# Designing a nanobody against a Saprospiraceae host attachment protein

Target, a host attachment protein from a Saprospiraceae bacterium (possibly one domain of it): MEKKAGVWIDKKKAQLVTFSGENVNIKILESGIETFHPKGGTRSKDVFGPVITVKEKTYLEKEKRQHKKFFEEIFTAIKSMDYLVIMGPALMKKELAKFIDNVNGPKPELLDVQSADSMTENQIVAEIKKAFRHF

Starting nanobody: QVQLQESGGGLVQPGGSLRLSCAASGRISKNSRYSWFRQAPGKEREFVATAFQKGGYGFYADSVQGRFTVSRDNAKNTVYLQMNSLKPEDTAVYYCAIHQILLDGPNETYWGQGTQVTVSS

Predicted structure:
């Protein structure tokens, strides 16, 4: 029996649904990604000092490491599956797909990456089942 | 920029066999899959089978499970549909489709022009 996984992902979390025969498992992983927010949304024309530039660069590098860590956790949870679909509302679905595409060694075959707005757990399970039914 | 050409259709008696081919040309992404669909006159196009990259067996519609076998030759960018134990209800135009997952752009789907399969006494 082929093992199937679906991942719904946005910047805050991933909802992982795995199927083995009739068994369904649902797991939620929080991303832990922090977003840089200079000066509470006020545009600053005084941002020329090295300290502010260094802080922004350091924060963006931290965010990149957080993205990688998030994707590694997701991959660890699904790496033993045979088939994978990814869905989500924004850019994270393609970023995860790129990460998985670059993994060497055994990994699930990526069957689709599709747009999906925020949904309940039951709706995500249903959409992932639907995505696998029409392959 | 992908073109698909189906071949191998024809007239066959009930219980007979046919093998369809679908050759793809153009820019084929490594994250691609091929599917077969069919459309009988007056009916909507329906899914038949999908060939996966991992070289295993594909996924099949219930109506053809056990009778049809899909296979894929990645070196030739070609997918095959072996159709055994054909029935009159298998009569349709058979279409090949390729779905490409592009990591730096929208996904793409391309269709062939179809090949006629007729199962008749």
């Amino acid at each position: 029996m082929e093992k199937k996984a679906g991942v719904w992902i946005d910047k805050k979390k991933a909802q992982l649904v795995t199927f083995s025969g009739e068994n369904v498992n649902i797991k939620i992983l929080e991303s832990g990604i922090e977003t840089f927010h200079p000066k509470g949304g006020t545009r600053s024309k005084d941002v020329f000092g090295p300290v502010i530039t260094v802080k922004e660069k350091t924060y963006l590098e931290k965010e990149k490491r957080q993205h990688k860590k998030f994707f590694e956790e997701i991959f660890t949870a699904i790496k033993s599956m045979d088939y994978l679909v990814i869905m989500g509302p924004a850019l994270m679905k393609k970023e995860l797909a790129k990460f998985i595409d670059n993994v060497n060694g055994p990994k699930p075959e990526l069957l689709d990456v599709q747009s999906a707005d925020s949904m309940t757990e039951n709706q995500i399970v249903a959409e992932i089942k639907k995505a696998f039914r029409h392959f | 920029q992908v073109q698909l050409q189906e071949s191998g259709g024809g007239l066959v008696q009930p219980g007979g066999s046919l093998r369809l081919s679908c050759a793809a040309s153009g820019r084929i992404s490594k994250n691609s899959r091929y599917s077969w669909f069919r459309q009988a006159p007056g009916k909507e196009r329906e899914f038949v089978a999908t060939a996966f990259q991992k070289g295993g067996y594909g996924f099949y519609a219930d109506s053809v499970q056990g009778r049809f076998t899909v296979s894929r030759d990645n070196a030739k960018n070609t997918v095959y549909l072996q159709m055994n134990s054909l029935k009159p209800e298998d009569t349709a135009v058979y279409y090949c489709a390729i779905h490409q997952i592009l990591l730096d752009g929208p996904n793409e789907t391309y269709w062939g022009q179809g090949t006629q399969v007729t199962v008749s006494s």

The site includes a target helix bearing K94, A97, K98 and D101, the stretch from E109 to V113, and nearby Y83 and F135. Both chains are numbered sequentially, without antibody numbering conventions. Nothing here comes from the bench: structures and effects on binding are all computed.

Each design adds substitutions to the incumbent, the best nanobody so far, and is compared with it. Substitutions always refer to the nanobody.

## Contacts across the three CDRs

What does R33D + F52Y do in CDR1 and CDR2?

Result: Predicted affinity decreases sharply. Nanobody R33 normally hydrogen-bonds to the target's L111 backbone and rests against F135, while nanobody F52 lies on target Y83 and L111. The variant has no reliable pose. Placing a negative charge near target D112 is a plausible cause, but the substitutions are not separated.

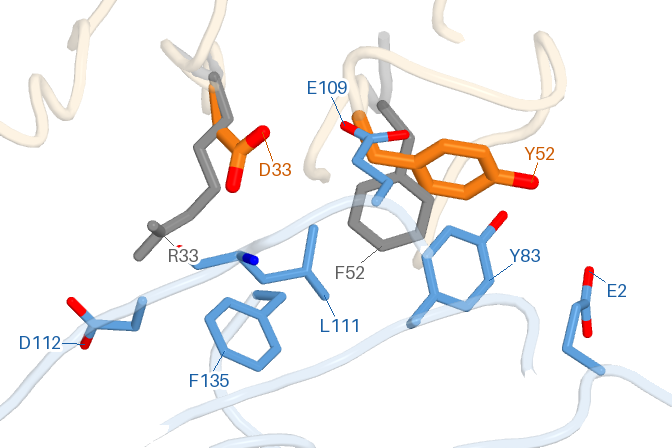
R33D + F52Y laid onto the earlier pose, with old side chains gray, new ones orange and target residues, including Y83, L111, D112 and F135, blue. In every panel, a dashed line is a polar contact in that particular model; the text follows the consensus of the predictions, so the two can differ.

How does L103S fare in CDR3?

Result: It is predicted to be very harmful. The leucine covers target A97, K98 and D101, and with serine the complex cannot be placed confidently. A small polar group probably leaves this helix face uncovered.

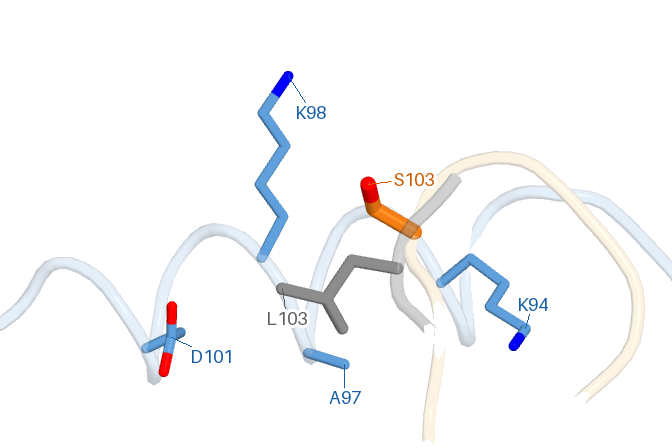
L103S beside target K94, A97, K98 and D101.

What follows from K54T + Y57G in CDR2?

Result: The pair is predicted to be harmless but brings no gain, so it is not kept. Nanobody position 54 retains its backbone hydrogen bond to target E109, and threonine trades lysine's packing there for a hydrogen bond. Position 57 only grazes the target with either residue.

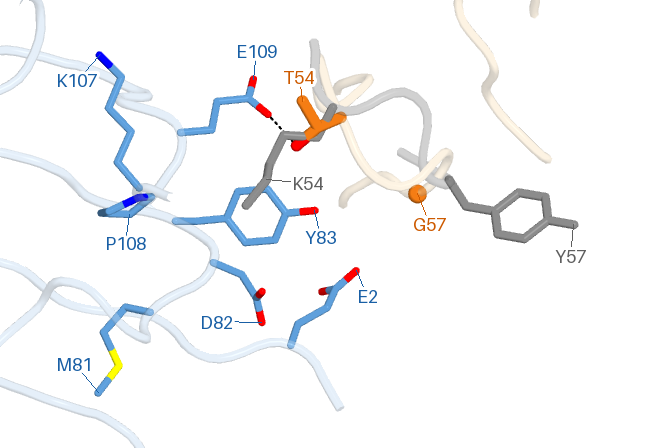
K54T + Y57G near target E2, Y83 and E109.

What about K30V + N107S, in CDR1 and CDR3?

Result: This design is inferior by the score. Valine cannot form nanobody K30's salt bridge with target D101, and serine may be too short for nanobody N107's hydrogen bonds to target K94, D112 and the V113 backbone. The pose is uncertain, and either substitution could be responsible.

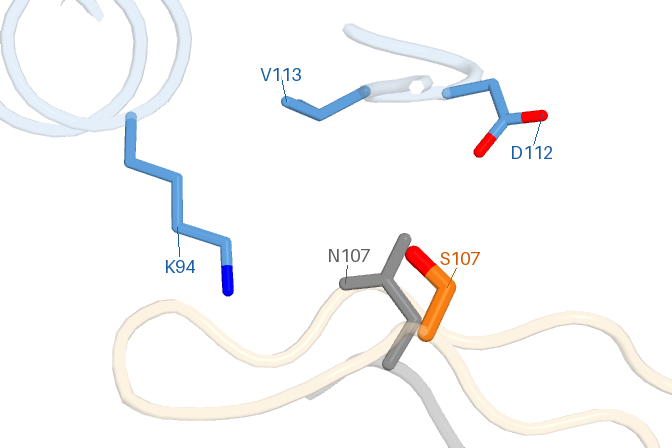
N107S with target K94, D112 and V113.

How does CDR2 respond to F52L + Y57K?

Result: Predicted affinity increases, and this design becomes the incumbent. Leucine sits on target Y83 and L111 as phenylalanine does, and lysine, like tyrosine, only brushes Y83. These similar contacts explain neither the gain nor which substitution supplies it.

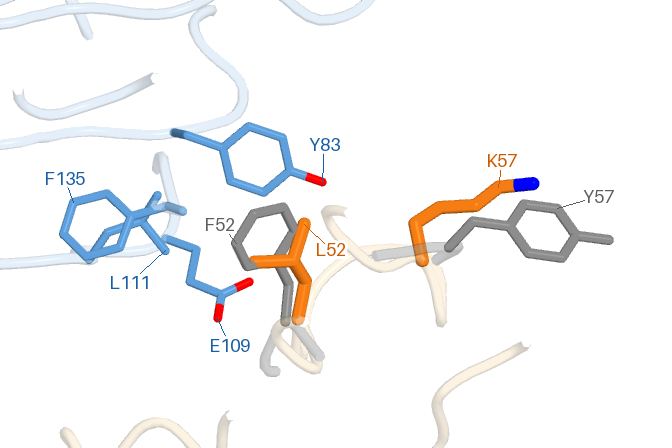
F52L + Y57K beside target Y83 and L111.

What happens with L52F + I101F, in CDR2 and CDR3?

Result: The design is far inferior by the score. Position 52 keeps its partners, and the ring at nanobody position 101 adds target L111 to isoleucine's contacts with L110, D112 and V113. Elsewhere, nanobody R33 gains a salt bridge to target D112 and K57 a backbone hydrogen bond to target E2, but nanobody F59 leaves target F135 and N107 loses its bond to target K94. The added bulk may shift the fit.

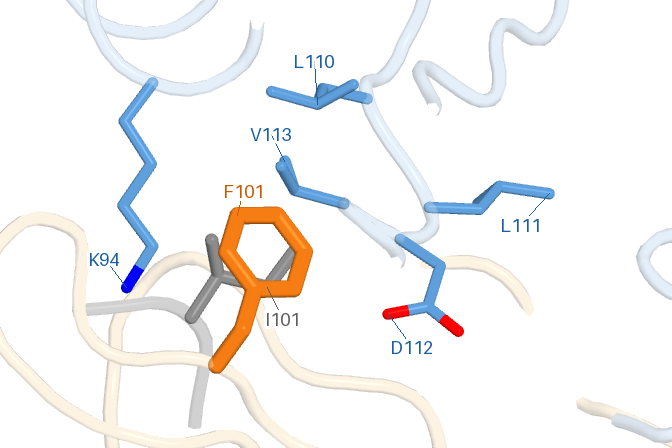
I101F among target K94, L110, L111, D112 and V113.

And N31L + I101F, in CDR1 and CDR3?

Result: Predicted affinity decreases steeply. Leucine cannot make nanobody N31's hydrogen bond to target D101, and phenylalanine enlarges the side chain facing target L110, D112 and V113. No dependable pose emerges, and the loss cannot be assigned to either alone.

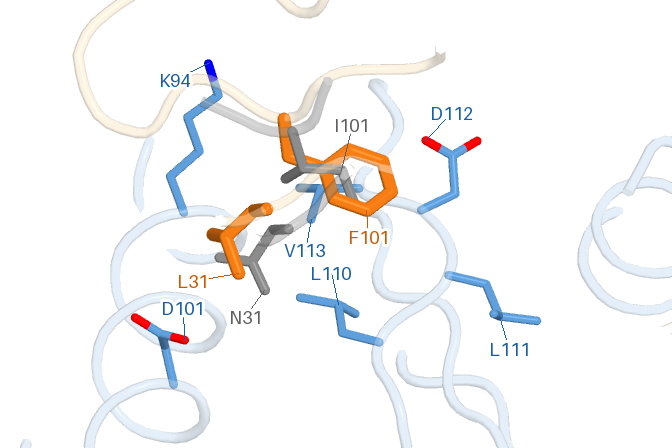
N31L + I101F with target D101 and L110 to V113.

## CDR3 against the target's helix and strand

What is the effect of I101Q?

Result: The substitution is predicted to be strongly harmful. Isoleucine nestles against target L110, D112 and V113, whereas glutamine leaves the binding mode unresolved. A polar amide probably suits this largely nonpolar spot poorly.

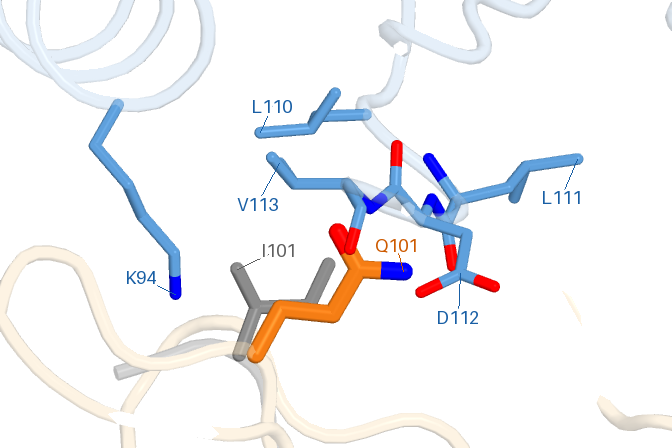
I101Q laid onto the earlier pose, beside target L110 to V113.

What does L103Y do?

Result: Predicted affinity is about unchanged, and leucine stays. Tyrosine covers the same target A97, K98 and D101 and adds a hydrogen bond to D101, while nanobody R33 gains contact with target L111. Set beside serine, this suggests that covering the helix matters more than an extra polar bond.

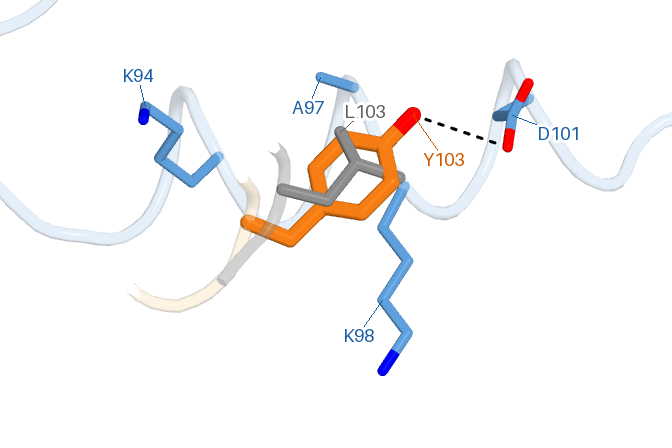
L103Y against target A97, K98 and D101.

How does I101R compare with the incumbent?

Result: It is far inferior by the score. No trustworthy pose replaces isoleucine's fit against target L110, D112 and V113. Although target D112 offers an opposite charge, arginine is probably too long and polar for this space.

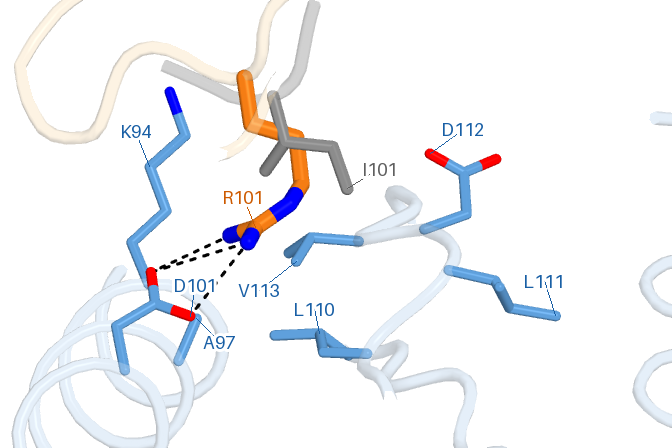
I101R near target K94, L110, D112 and V113.

What comes of H99R?

Result: The substitution is predicted to be helpful and joins the incumbent. Histidine's hydrogen bond to target D112 becomes a salt bridge, and arginine lies against D112 and F135. Nanobody R33 also gains a salt bridge to D112, contact with target L111 and a bond to the target's A131 backbone, though nanobody F59 loses F135. Arginine's reach and charge appear to suit this acidic spot.

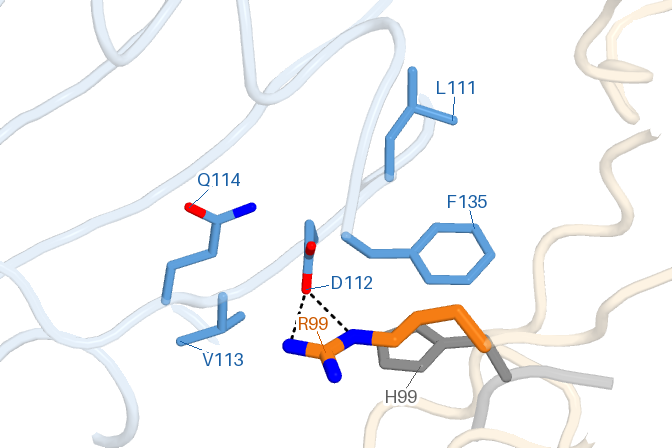
H99R beside target D112 and F135.

## CDR1 and the target's acidic residues

What does N31S + R33L do?

Result: A large decrease in affinity is predicted, with no confident placement of the nanobody. Its N31 only skims target D101 in the incumbent, but its R33 pairs with target D112, leans on L111 and bonds to the backbones of L111, A131 and F132. Leucine can make none of those polar contacts, so R33L is the likelier cause, though it is not isolated.

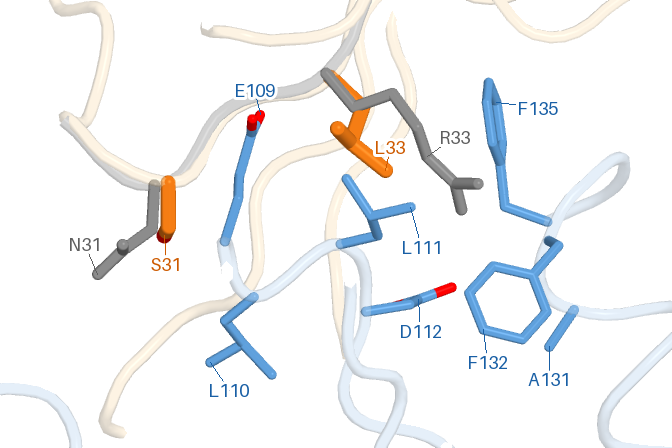
N31S + R33L laid onto the earlier pose, with target L111, D112, A131 and F132.

How does K30R + N31L fare?

Result: The pair is superior by the score and is carried forward. Arginine preserves the salt bridge to target D101, which position 31 hardly touches before or after. Nanobody F47 loses contact with target H134, and nanobody I101 with target L111. The contacts do not explain the gain, but N31L is evidently acceptable in this setting.

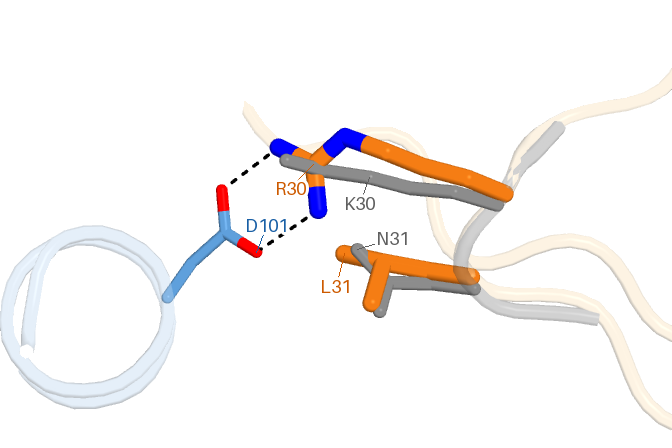
K30R + N31L near target D101.

## Along the CDR3 loop

What happens with I101F + E108Y?

Result: Predicted affinity decreases greatly. Phenylalanine adds target L111 to isoleucine's partners, and nanobody position 108 has no persistent contact either way. Nanobody R33 loses its bonds to the target's A131 and F132 backbones, and nanobody F37 leaves target F135, suggesting a disturbance beyond the substituted sites.

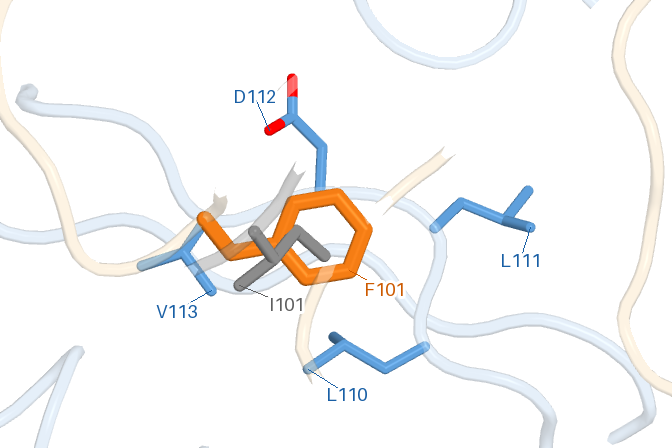
I101F against target L110 to V113.

What does I101F do by itself?

Result: It is predicted to be harmful, though less so than with E108Y. The ring again reaches target L111 as well as L110, D112 and V113, while nanobody R33 loses its bond to the target's F132 backbone. Together with glutamine and arginine, this suggests a space that needs a compact nonpolar side chain.

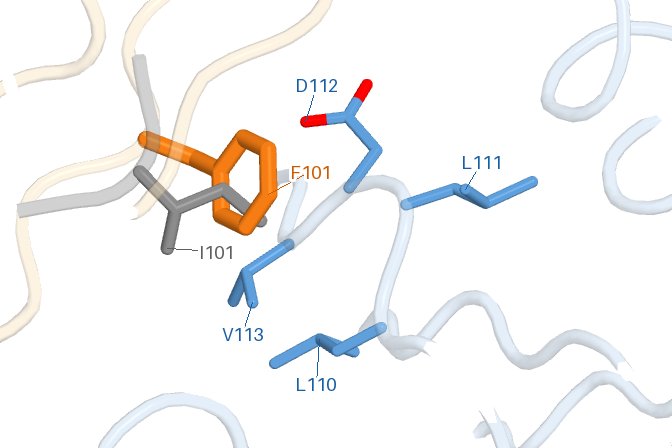
I101F alone, beside target L110 to V113.

What is the effect of G105D?

Result: The design is inferior by the score, so glycine stays. The backbone hydrogen bond to target K94 survives, and nanobody F47 regains target H134. However, nanobody R33 loses its bond to the target's F132 backbone, and R99 no longer packs against target D112. Glycine may permit a loop shape that aspartate strains.

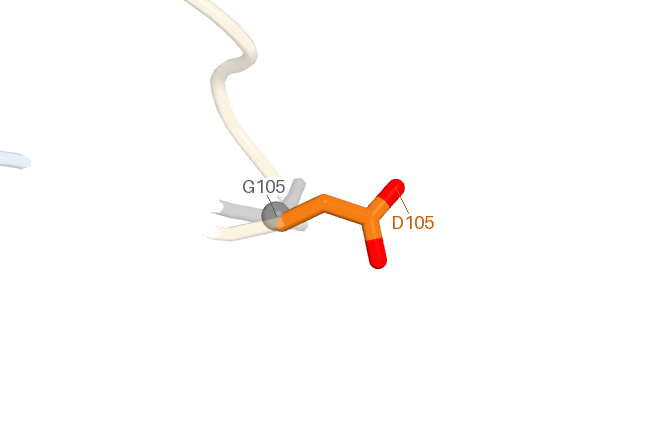
G105D, with no target residue near enough to be drawn.

## The assembled interface

The best design carries K30R + N31L + F52L + Y57K + H99R. It is far superior to the starting nanobody by the score, and its predicted interface is moderately confident.

Final nanobody: QVQLQESGGGLVQPGGSLRLSCAASGRISRLSRYSWFRQAPGKEREFVATALQKGGKGFYADSVQGRFTVSRDNAKNTVYLQMNSLKPEDTAVYYCAIRQILLDGPNETYWGQGTQVTVSS

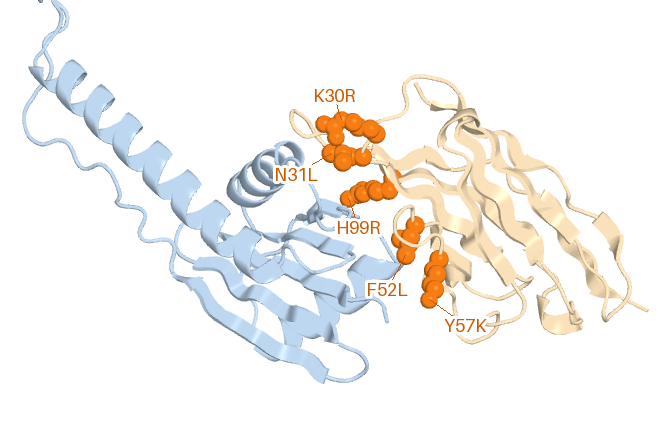
The final complex, with the target pale blue, the nanobody pale orange and side chains that differ from the start as orange spheres.

What does this target want from a binder?

The predictions favor a compact nonpolar center flanked by positive charges. At the center, nanobody I101 fits against target L110, D112 and V113. Arginines at nanobody positions 33 and 99 pair with target D112 and rest on F135, and a basic residue at nanobody position 30 meets target D101.

The target helix appears to need a sizeable side chain at nanobody position 103, either leucine or tyrosine. Nearby, nanobody G105 and N107 bond to target K94. Leucine at nanobody position 52 covers target Y83 and L111, although its benefit is seen only together with K57. Nanobody positions 31, 54 and 57 look more permissive.

The predictions argue against polar, charged or aromatic replacements for nanobody I101, serine at 103 and aspartate at 105. Designs that remove R33, or both the charge at 30 and N107, also fare poorly, on evidence from paired substitutions only.